Biochemist: The target is the DUF4259 domain-containing protein from Phragmitibacter flavus: MLIFLQKRRLSRSSVKNMGAWGTRSFENDQAMDWLDGFRDAPSERFITATLSDPCDSADSDPEGAIAAGEVVSYLCGIPPEVPHDELKGLPWISISPFLRRDAARALNRVMNSSWLRSSWEETELLDAWIAEITDLQRRLTKQ

The starting minibinder is: MESAEEKLRRLGRFNLARLANRYDDAKLEAIFEKRLARHGLSMEDYRAFFGPGALRERLRRARQ

Co-folded model of the target and the binder:
Amino acid sequence: MLIFLQKRRLSRSSVKNMGAWGTRSFENDQAMDWLDGFRDAPSERFITATLSDPCDSADSDPEGAIAAGEVVSYLCGIPPEVPHDELKGLPWISISPFLRRDAARALNRVMNSSWLRSSWEETELLDAWIAEITDLQRRLTKQ
Amino acid sequence: MESAEEKLRRLGRFNLARLANRYDDAKLEAIFEKRLARHGLSMEDYRAFFGPGALRERLRRARQ
Repeated sequence: MLIFLQKRRLSRSSVKNMGAWGTRSFENDQAMDWLDGFRDAPSERFITATLSDPCDSADSDPEGAIAAGEVVSYLCGIPPEVPHDELKGLPWISISPFLRRDAARALNRVMNSSWLRSSWEETELLDAWIAEITDLQRRLTKQ
Repeated sequence: MESAEEKLRRLGRFNLARLANRYDDAKLEAIFEKRLARHGLSMEDYRAFFGPGALRERLRRARQ
């Protein structure tokens, strides 16, 4: 009895411990904190700094890397079918033509081998999260 | 519905280490204030629950 209650509570606690309220790219505090930082001083460098180390060190920000990928997709005019309201009024900046590829590569690492993926594996929402990242990758790699 | 106390406890898991190497204290406080506002909370609420110097002490610990 107690073990089953603890298991169910840990599943909900795991989502809350991630600072998340859903599986979409901006439905977590880390992505929103990243976006606030970008809006304060928009630059390609802010994006590339995040994408260069998406999940490998204590300073990495995998949720920020997903947010950075969404910003790249948005600036390139390729939003998702259901828009991210969080990106409304995003400052426009010129970005390198190679940034889509860099973002897609970073997101592949986040989706397949990050501690963030491991956290979602502890929930019933992994497939929904994978679907979100897969759609973003499709948008970033679409010709 | 999550209570204000539950939100404040959850927000206390804010990972300052990931941000401490990128931002000074003033910027981190501004980011955290915006985080609280997204959850219907203020710095006054945070200070009332954790004490008036709690965020500064967390920033100090995160930088050690």

Structural biologist: Every structure and every effect on binding here comes from computation rather than measurement.

Biochemist: What comes of changing the binder's glycine 12 to alanine, phenylalanine 14 to methionine, leucine 16 to alanine and phenylalanine 49 to arginine?

Structural biologist: This design is a better predicted binder and becomes the reference. Phe14 only grazes the target's Asp33; the other old residues and all the new ones lack steady target contacts. Binder Arg18 trades target Gln30 for Asp59, but the contacts don't explain the gain or credit any single edit.

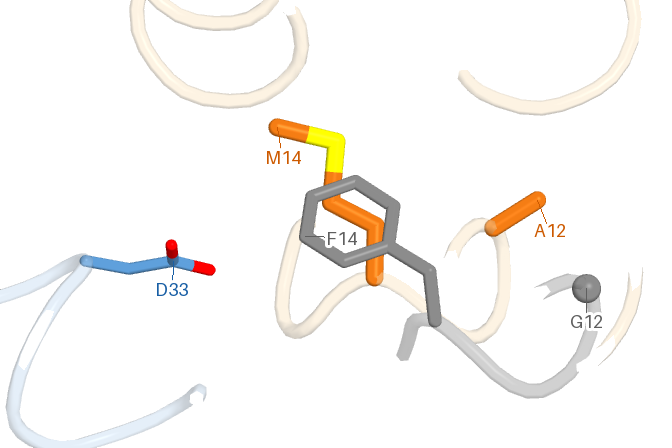
Phenylalanine 14 to methionine and glycine 12 to alanine with target Asp33, showing old side chains in gray, new in orange and target residues in blue. The close-ups each come from a single predicted structure, whose polar contacts are dashed; the text follows the consensus of the predictions, so the two can differ.

Biochemist: And arginine 10 to alanine, in the first helix?

Structural biologist: It is expected to be a weaker binder. Arg10 rests against the target's Lys16, which alanine is probably too short to reach. Binder Glu2 meets that lysine instead, apparently without compensating.

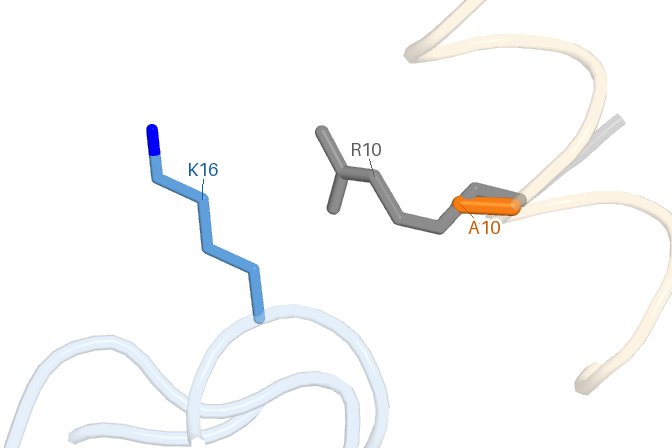
Arginine 10 to alanine, with target Lys16.

Biochemist: What about isoleucine 31 to arginine, in the second helix?

Structural biologist: That makes a poorer predicted binder. Ile31 lies against the target's Asp33, while the arginine design has no reliable placement. Even beside an acid, compact shape may matter more than positive charge.

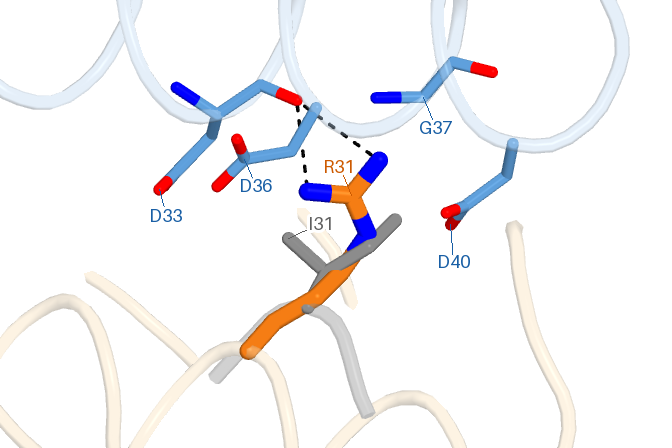
Isoleucine 31 to arginine, with target Asp33, Asp36, Gly37 and Asp40.

Biochemist: Arginine 18 to glycine, together with arginine 38 to asparagine?

Structural biologist: The result is expected to be a much weaker binder, and its placement is uncertain. In the reference, Arg18 lies along the target's Asp59–Asp61 loop, and Arg38 forms salt bridges with target Asp29, Asp33 and Asp36. Both edits remove positive charge facing acids, so either could be responsible.

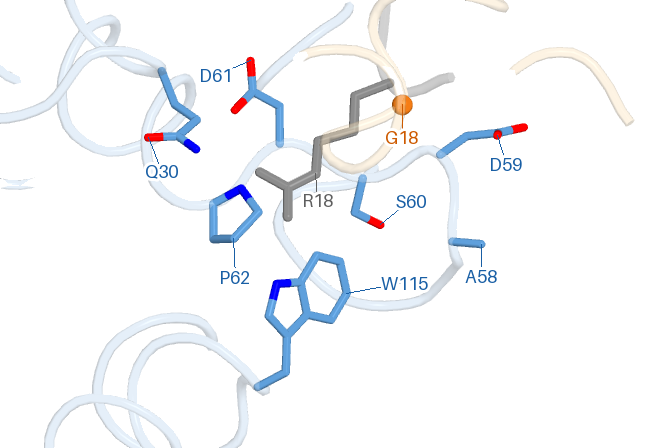
Arginine 18 to glycine, overlaid on the reference pose, with target Asp59, Ser60 and Asp61.

Biochemist: How about arginine 18 to tyrosine, lysine 34 to arginine, arginine 35 to leucine and histidine 39 to tyrosine?

Structural biologist: This is a far poorer predicted binder, with no dependable pose. Besides Arg18's loop contacts, the edits put at risk Lys34's contact with target Asp36, Arg35's salt bridge to target Asp33 and His39's hydrogen bond to target Asp29. Their effects can't be separated.

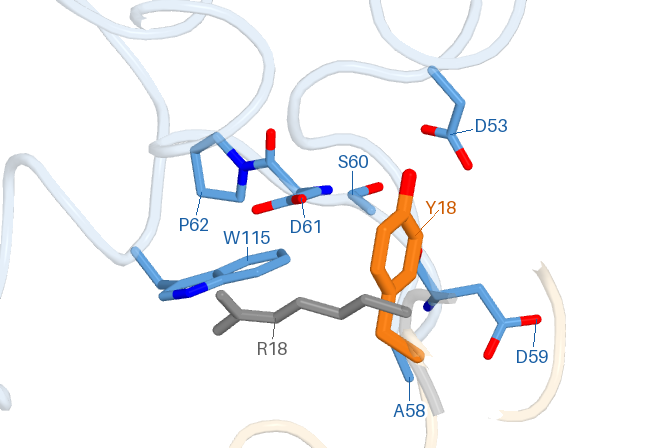
Arginine 18 to tyrosine, overlaid on the reference pose, with target Asp59, Asp61 and Trp115.

Biochemist: What does asparagine 21 to arginine do, in the first helix?

Structural biologist: It gives a better predicted binder, our new reference. Asn21 hardly reaches the target's Asp59, whereas the longer, positive arginine forms a salt bridge with it and hydrogen-bonds to the backbone of target Ala58. That plausibly helps, though the whole binder also shifts, bringing its Asn15 against target Gln30.

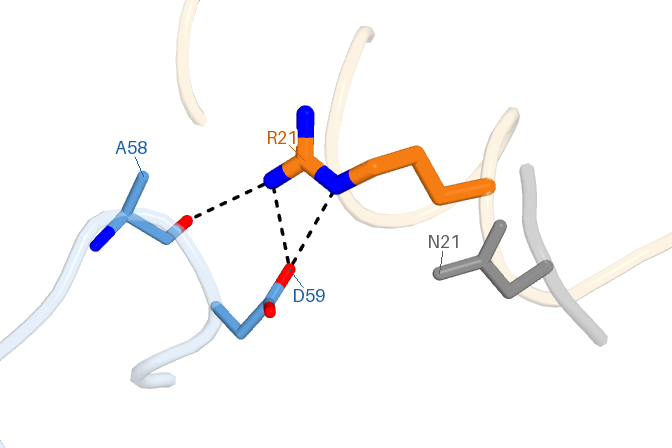
Asparagine 21 to arginine, in the new pose, with target Ala58 and Asp59.

Biochemist: And asparagine 15 to leucine?

Structural biologist: This design is expected to be a stronger binder and takes over as the reference. Leucine gives up the Gln30 contact and makes no steady replacement, so the benefit may be indirect. Leucine generally favors helices, and the pose moves again, letting binder Arg10 hydrogen-bond to the backbone of target Lys16.

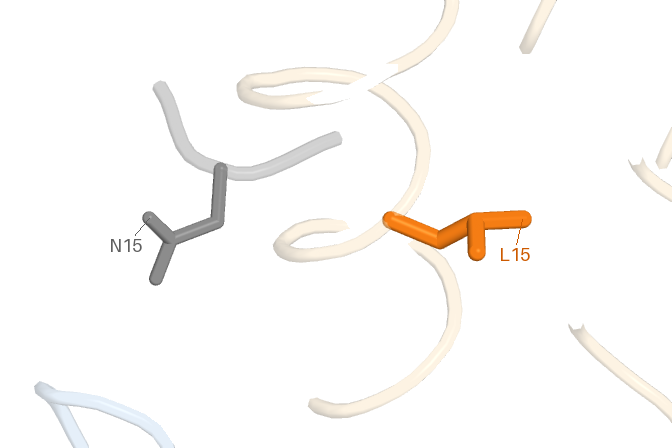
Asparagine 15 to leucine, in the new pose, with no target residue close enough to draw.

Biochemist: What about arginine 18 to serine?

Structural biologist: A far poorer predicted binder results. Arg18 now sits against the target's Gln30 and Trp115 and forms salt bridges with its Asp61 and Glu63. Short, neutral serine merely brushes Gln30, suggesting that the site needs reach and charge.

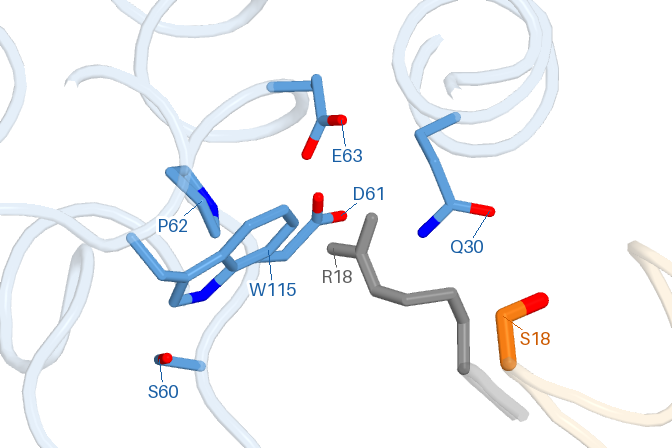
Arginine 18 to serine, with target Gln30, Asp61, Glu63 and Trp115.

Biochemist: Arginine 22 to aspartate, further along that helix?

Structural biologist: It is expected to be a much weaker binder. Arg22 only skims the target's Asp59 and Asp61, but aspartate puts a negative charge close to Asp59. Repulsion is the likely cost.

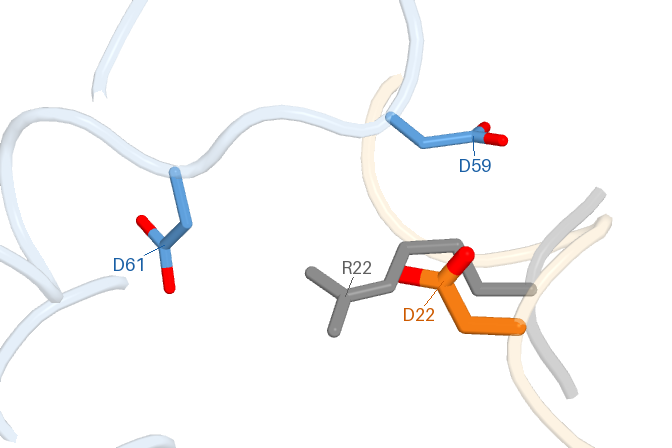
Arginine 22 to aspartate, with target Asp59 and Asp61.

Biochemist: And arginine 10 to valine with arginine 22 to proline?

Structural biologist: The pair makes a much poorer predicted binder. Neither new residue holds a target contact, and Arg10's hydrogen bond to the backbone of target Lys16 disappears. Proline may also distort the helix, though its share is unknown.

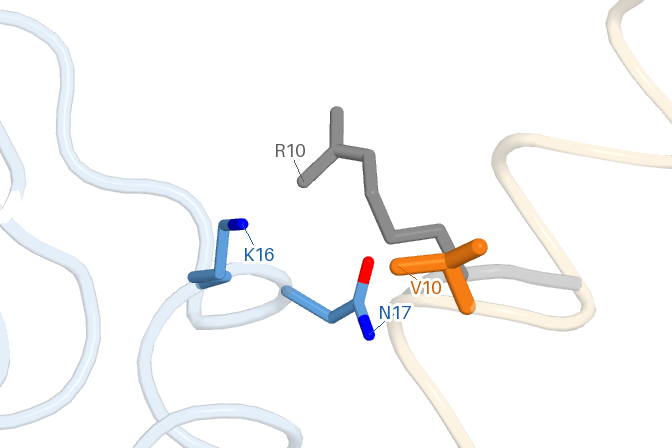
Arginine 10 to valine, with target Lys16 and Asn17.

Biochemist: How does arginine 18 to lysine fare?

Structural biologist: This design is expected to be a far weaker binder. Lysine keeps target Gln30 and the salt bridge to Glu63, but loses Asp61 and Trp115. Charge alone seems insufficient: arginine's broad, flat guanidinium group can span acids and lie against an aromatic ring.

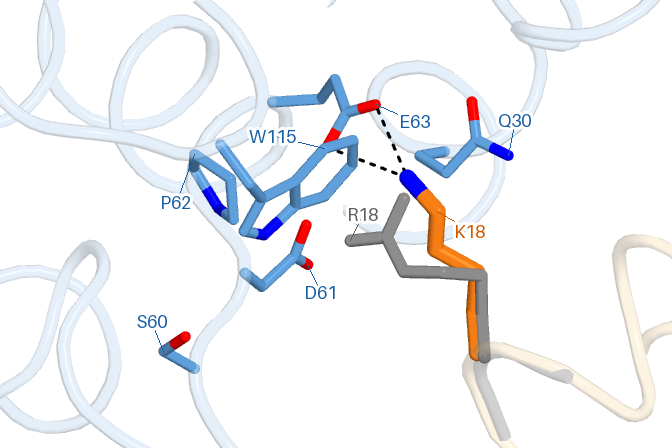
Arginine 18 to lysine, with target Gln30, Asp61, Glu63 and Trp115.

Biochemist: What of arginine 10 to lysine plus arginine 35 to lysine?

Structural biologist: That is a much poorer predicted binder, with no trustworthy placement. In the reference, Arg10 hydrogen-bonds to the target's Lys16 backbone, while Arg35 hydrogen-bonds to target Gln30 and pairs with Asp33. Lysine's different hydrogen-bonding geometry could matter at either position.

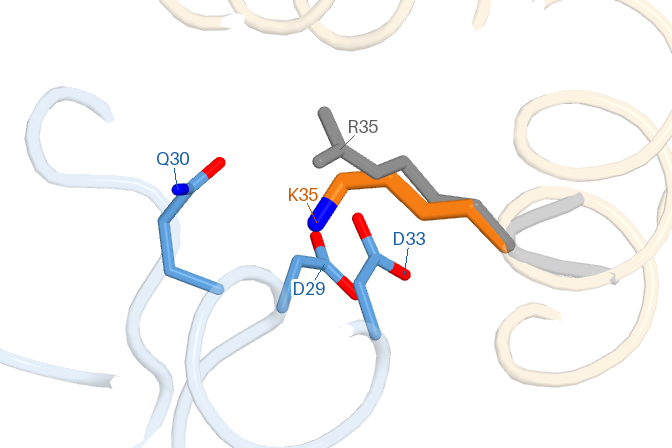
Arginine 35 to lysine, overlaid on the reference pose, with target Asp29, Gln30 and Asp33.

Biochemist: Lysine 27 to phenylalanine, with arginine 58 to alanine?

Structural biologist: We get a better predicted binder, which becomes the reference. Lys27, in the second helix, has no steady partner, whereas phenylalanine settles against the target's Gly37 and Phe46. Glycine leaves room for a ring, and Phe46 offers nonpolar surface. Binder position 58 contacts nothing either way, though the edits come together. Binder Glu2 also pairs with target Lys16, as Arg10 loses its hydrogen bond there.

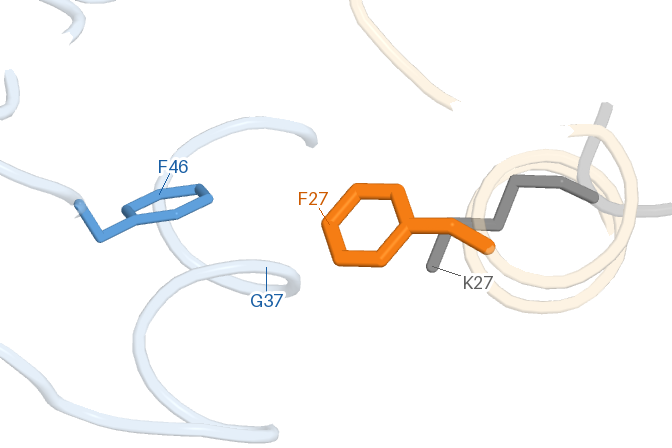
Lysine 27 to phenylalanine, with target Gly37 and Phe46.

Biochemist: What about arginine 10 to glutamate, with arginine 21, isoleucine 31 and arginine 38 each to histidine?

Structural biologist: It is expected to be a much weaker binder, and its pose is unreliable. Glutamate might suit the target's Lys16, but shorter, mostly neutral histidine is unlikely to replace Arg38's salt bridges. Ile31's fit against target Asp33 and Asp36 and Arg21's now faint contact with Asp59 are also at stake, so the cause is unresolved.

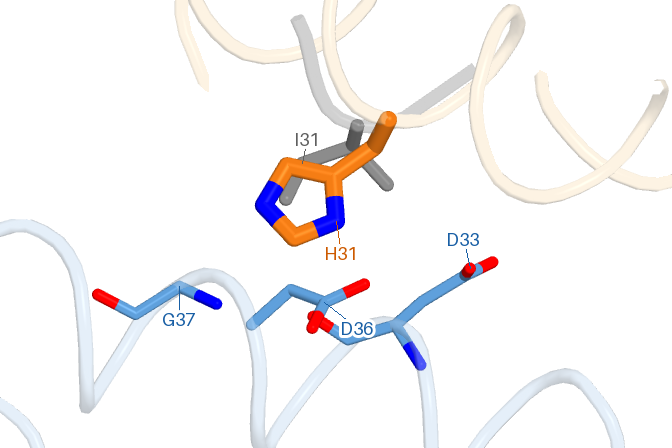
Isoleucine 31 to histidine, with target Asp33, Asp36 and Gly37.

Biochemist: And arginine 38 to lysine?

Structural biologist: This gives a far poorer predicted binder that can't be placed with confidence. Arg38 rests on the target's Met32 while bridging Asp29, Asp33 and Asp36. Lysine retains the charge, but its small amino tip probably can't span that cluster.

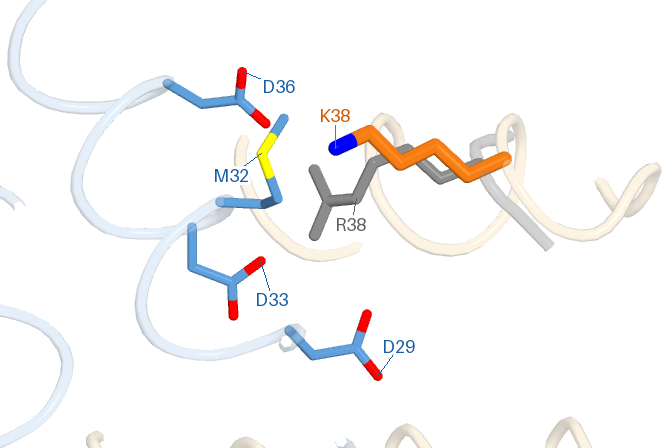
Arginine 38 to lysine, overlaid on the reference pose, with target Asp29, Met32, Asp33 and Asp36.

Biochemist: Lysine 34 to glutamate, a helical turn earlier?

Structural biologist: The design is expected to be a far weaker binder. Both side chains lie against the target's Asp36, but glutamate brings a like charge and presumably repels it. Binder Ile31 also loses touch with Asp36.

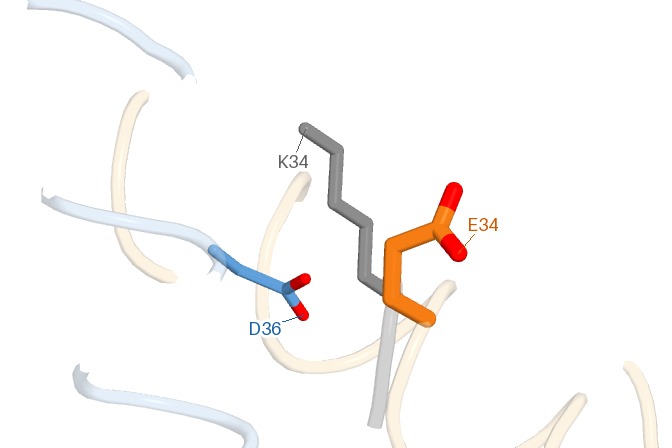
Lysine 34 to glutamate, with target Asp36.

Biochemist: How about arginine 21 and arginine 38, both to methionine?

Structural biologist: That is a much poorer predicted binder, lacking a credible pose. Methionine is long but can't form salt bridges. Arg38's ties to the target's aspartates seem a greater loss than Arg21's light touch on Asp59, but neither edit is isolated.

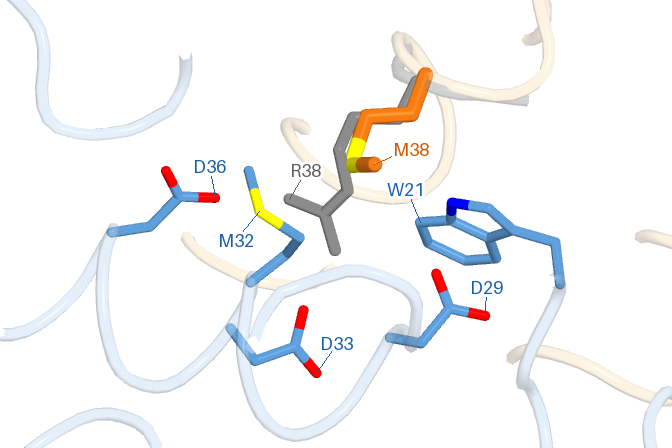
Arginine 38 to methionine, overlaid on the reference pose, with target Asp29, Met32, Asp33 and Asp36.

Biochemist: Arginine 18 to leucine with arginine 22 to asparagine?

Structural biologist: Together they are expected to make a much weaker binder, of uncertain placement. Leucine can't reproduce Arg18's salt bridges to target Asp61 and Glu63. Arg22 now hydrogen-bonds to target Thr50 and the Asp59 backbone, which asparagine may be too short to do. Either edit could contribute.

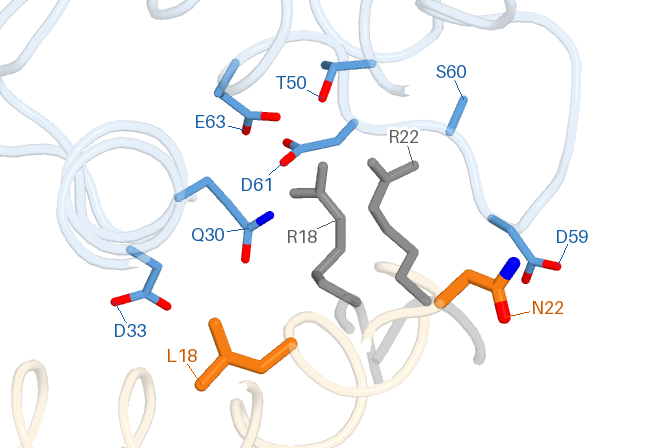
Arginine 18 to leucine and arginine 22 to asparagine, overlaid on the reference pose, with target Thr50, Asp59, Asp61 and Glu63.

Biochemist: And phenylalanine 27 to alanine?

Structural biologist: It is a poorer predicted binder. The contacts with target Gly37 and Phe46 vanish, and binder Tyr23 also leaves Phe46. Since binder Ala58 remains, this supports a contribution from the ring itself.

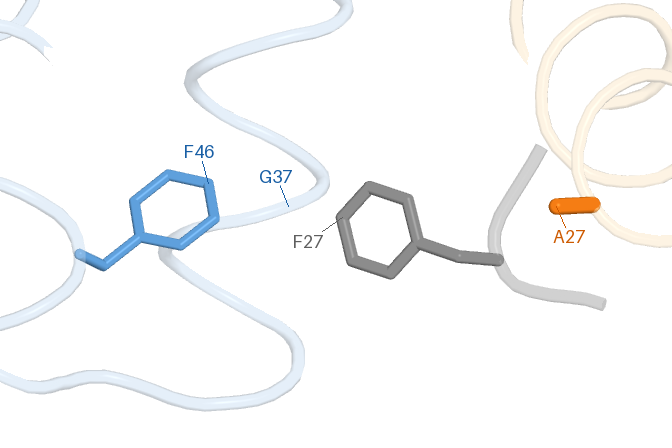
Phenylalanine 27 to alanine, with target Gly37 and Phe46.

Biochemist: Which design is best overall?

Structural biologist: The current reference, a far better predicted binder than the start, with a confidently modelled interface. It carries forward Ala12, Met14, Leu15, Ala16, Arg21, Phe27, Arg49 and Ala58: MESAEEKLRRLARMLAARLARRYDDAFLEAIFEKRLARHGLSMEDYRARFGPGALREALRRARQ

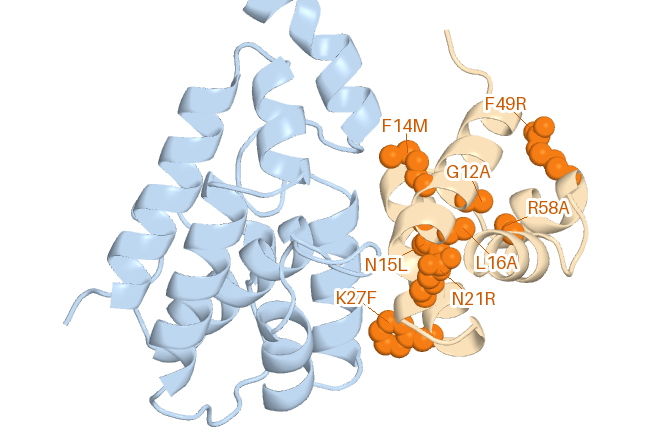
The final complex, with the target pale blue, the binder pale orange and side chains that differ from the start as orange spheres.

Biochemist: So what does this target want from a binder?

Structural biologist: The predictions favor arginines facing its acidic patches. Binder Arg18 engages target Asp61, Glu63 and Trp115, and binder Arg38 engages target Asp29, Asp33 and Asp36; lysine substitutes for neither. Binder Lys34, Arg35 and His39 line that second patch, although the latter two change only alongside other edits.

They also favor arginine at binder positions 21 and 22 near the target's Asp59 loop, an aromatic ring at 27 against target Gly37 and Phe46, compact isoleucine at 31, leucine over asparagine at 15, and arginine over alanine at 10. They argue against shortening the key arginines, putting arginine at 31, or placing acids at 22 or 34, where the target is already negative.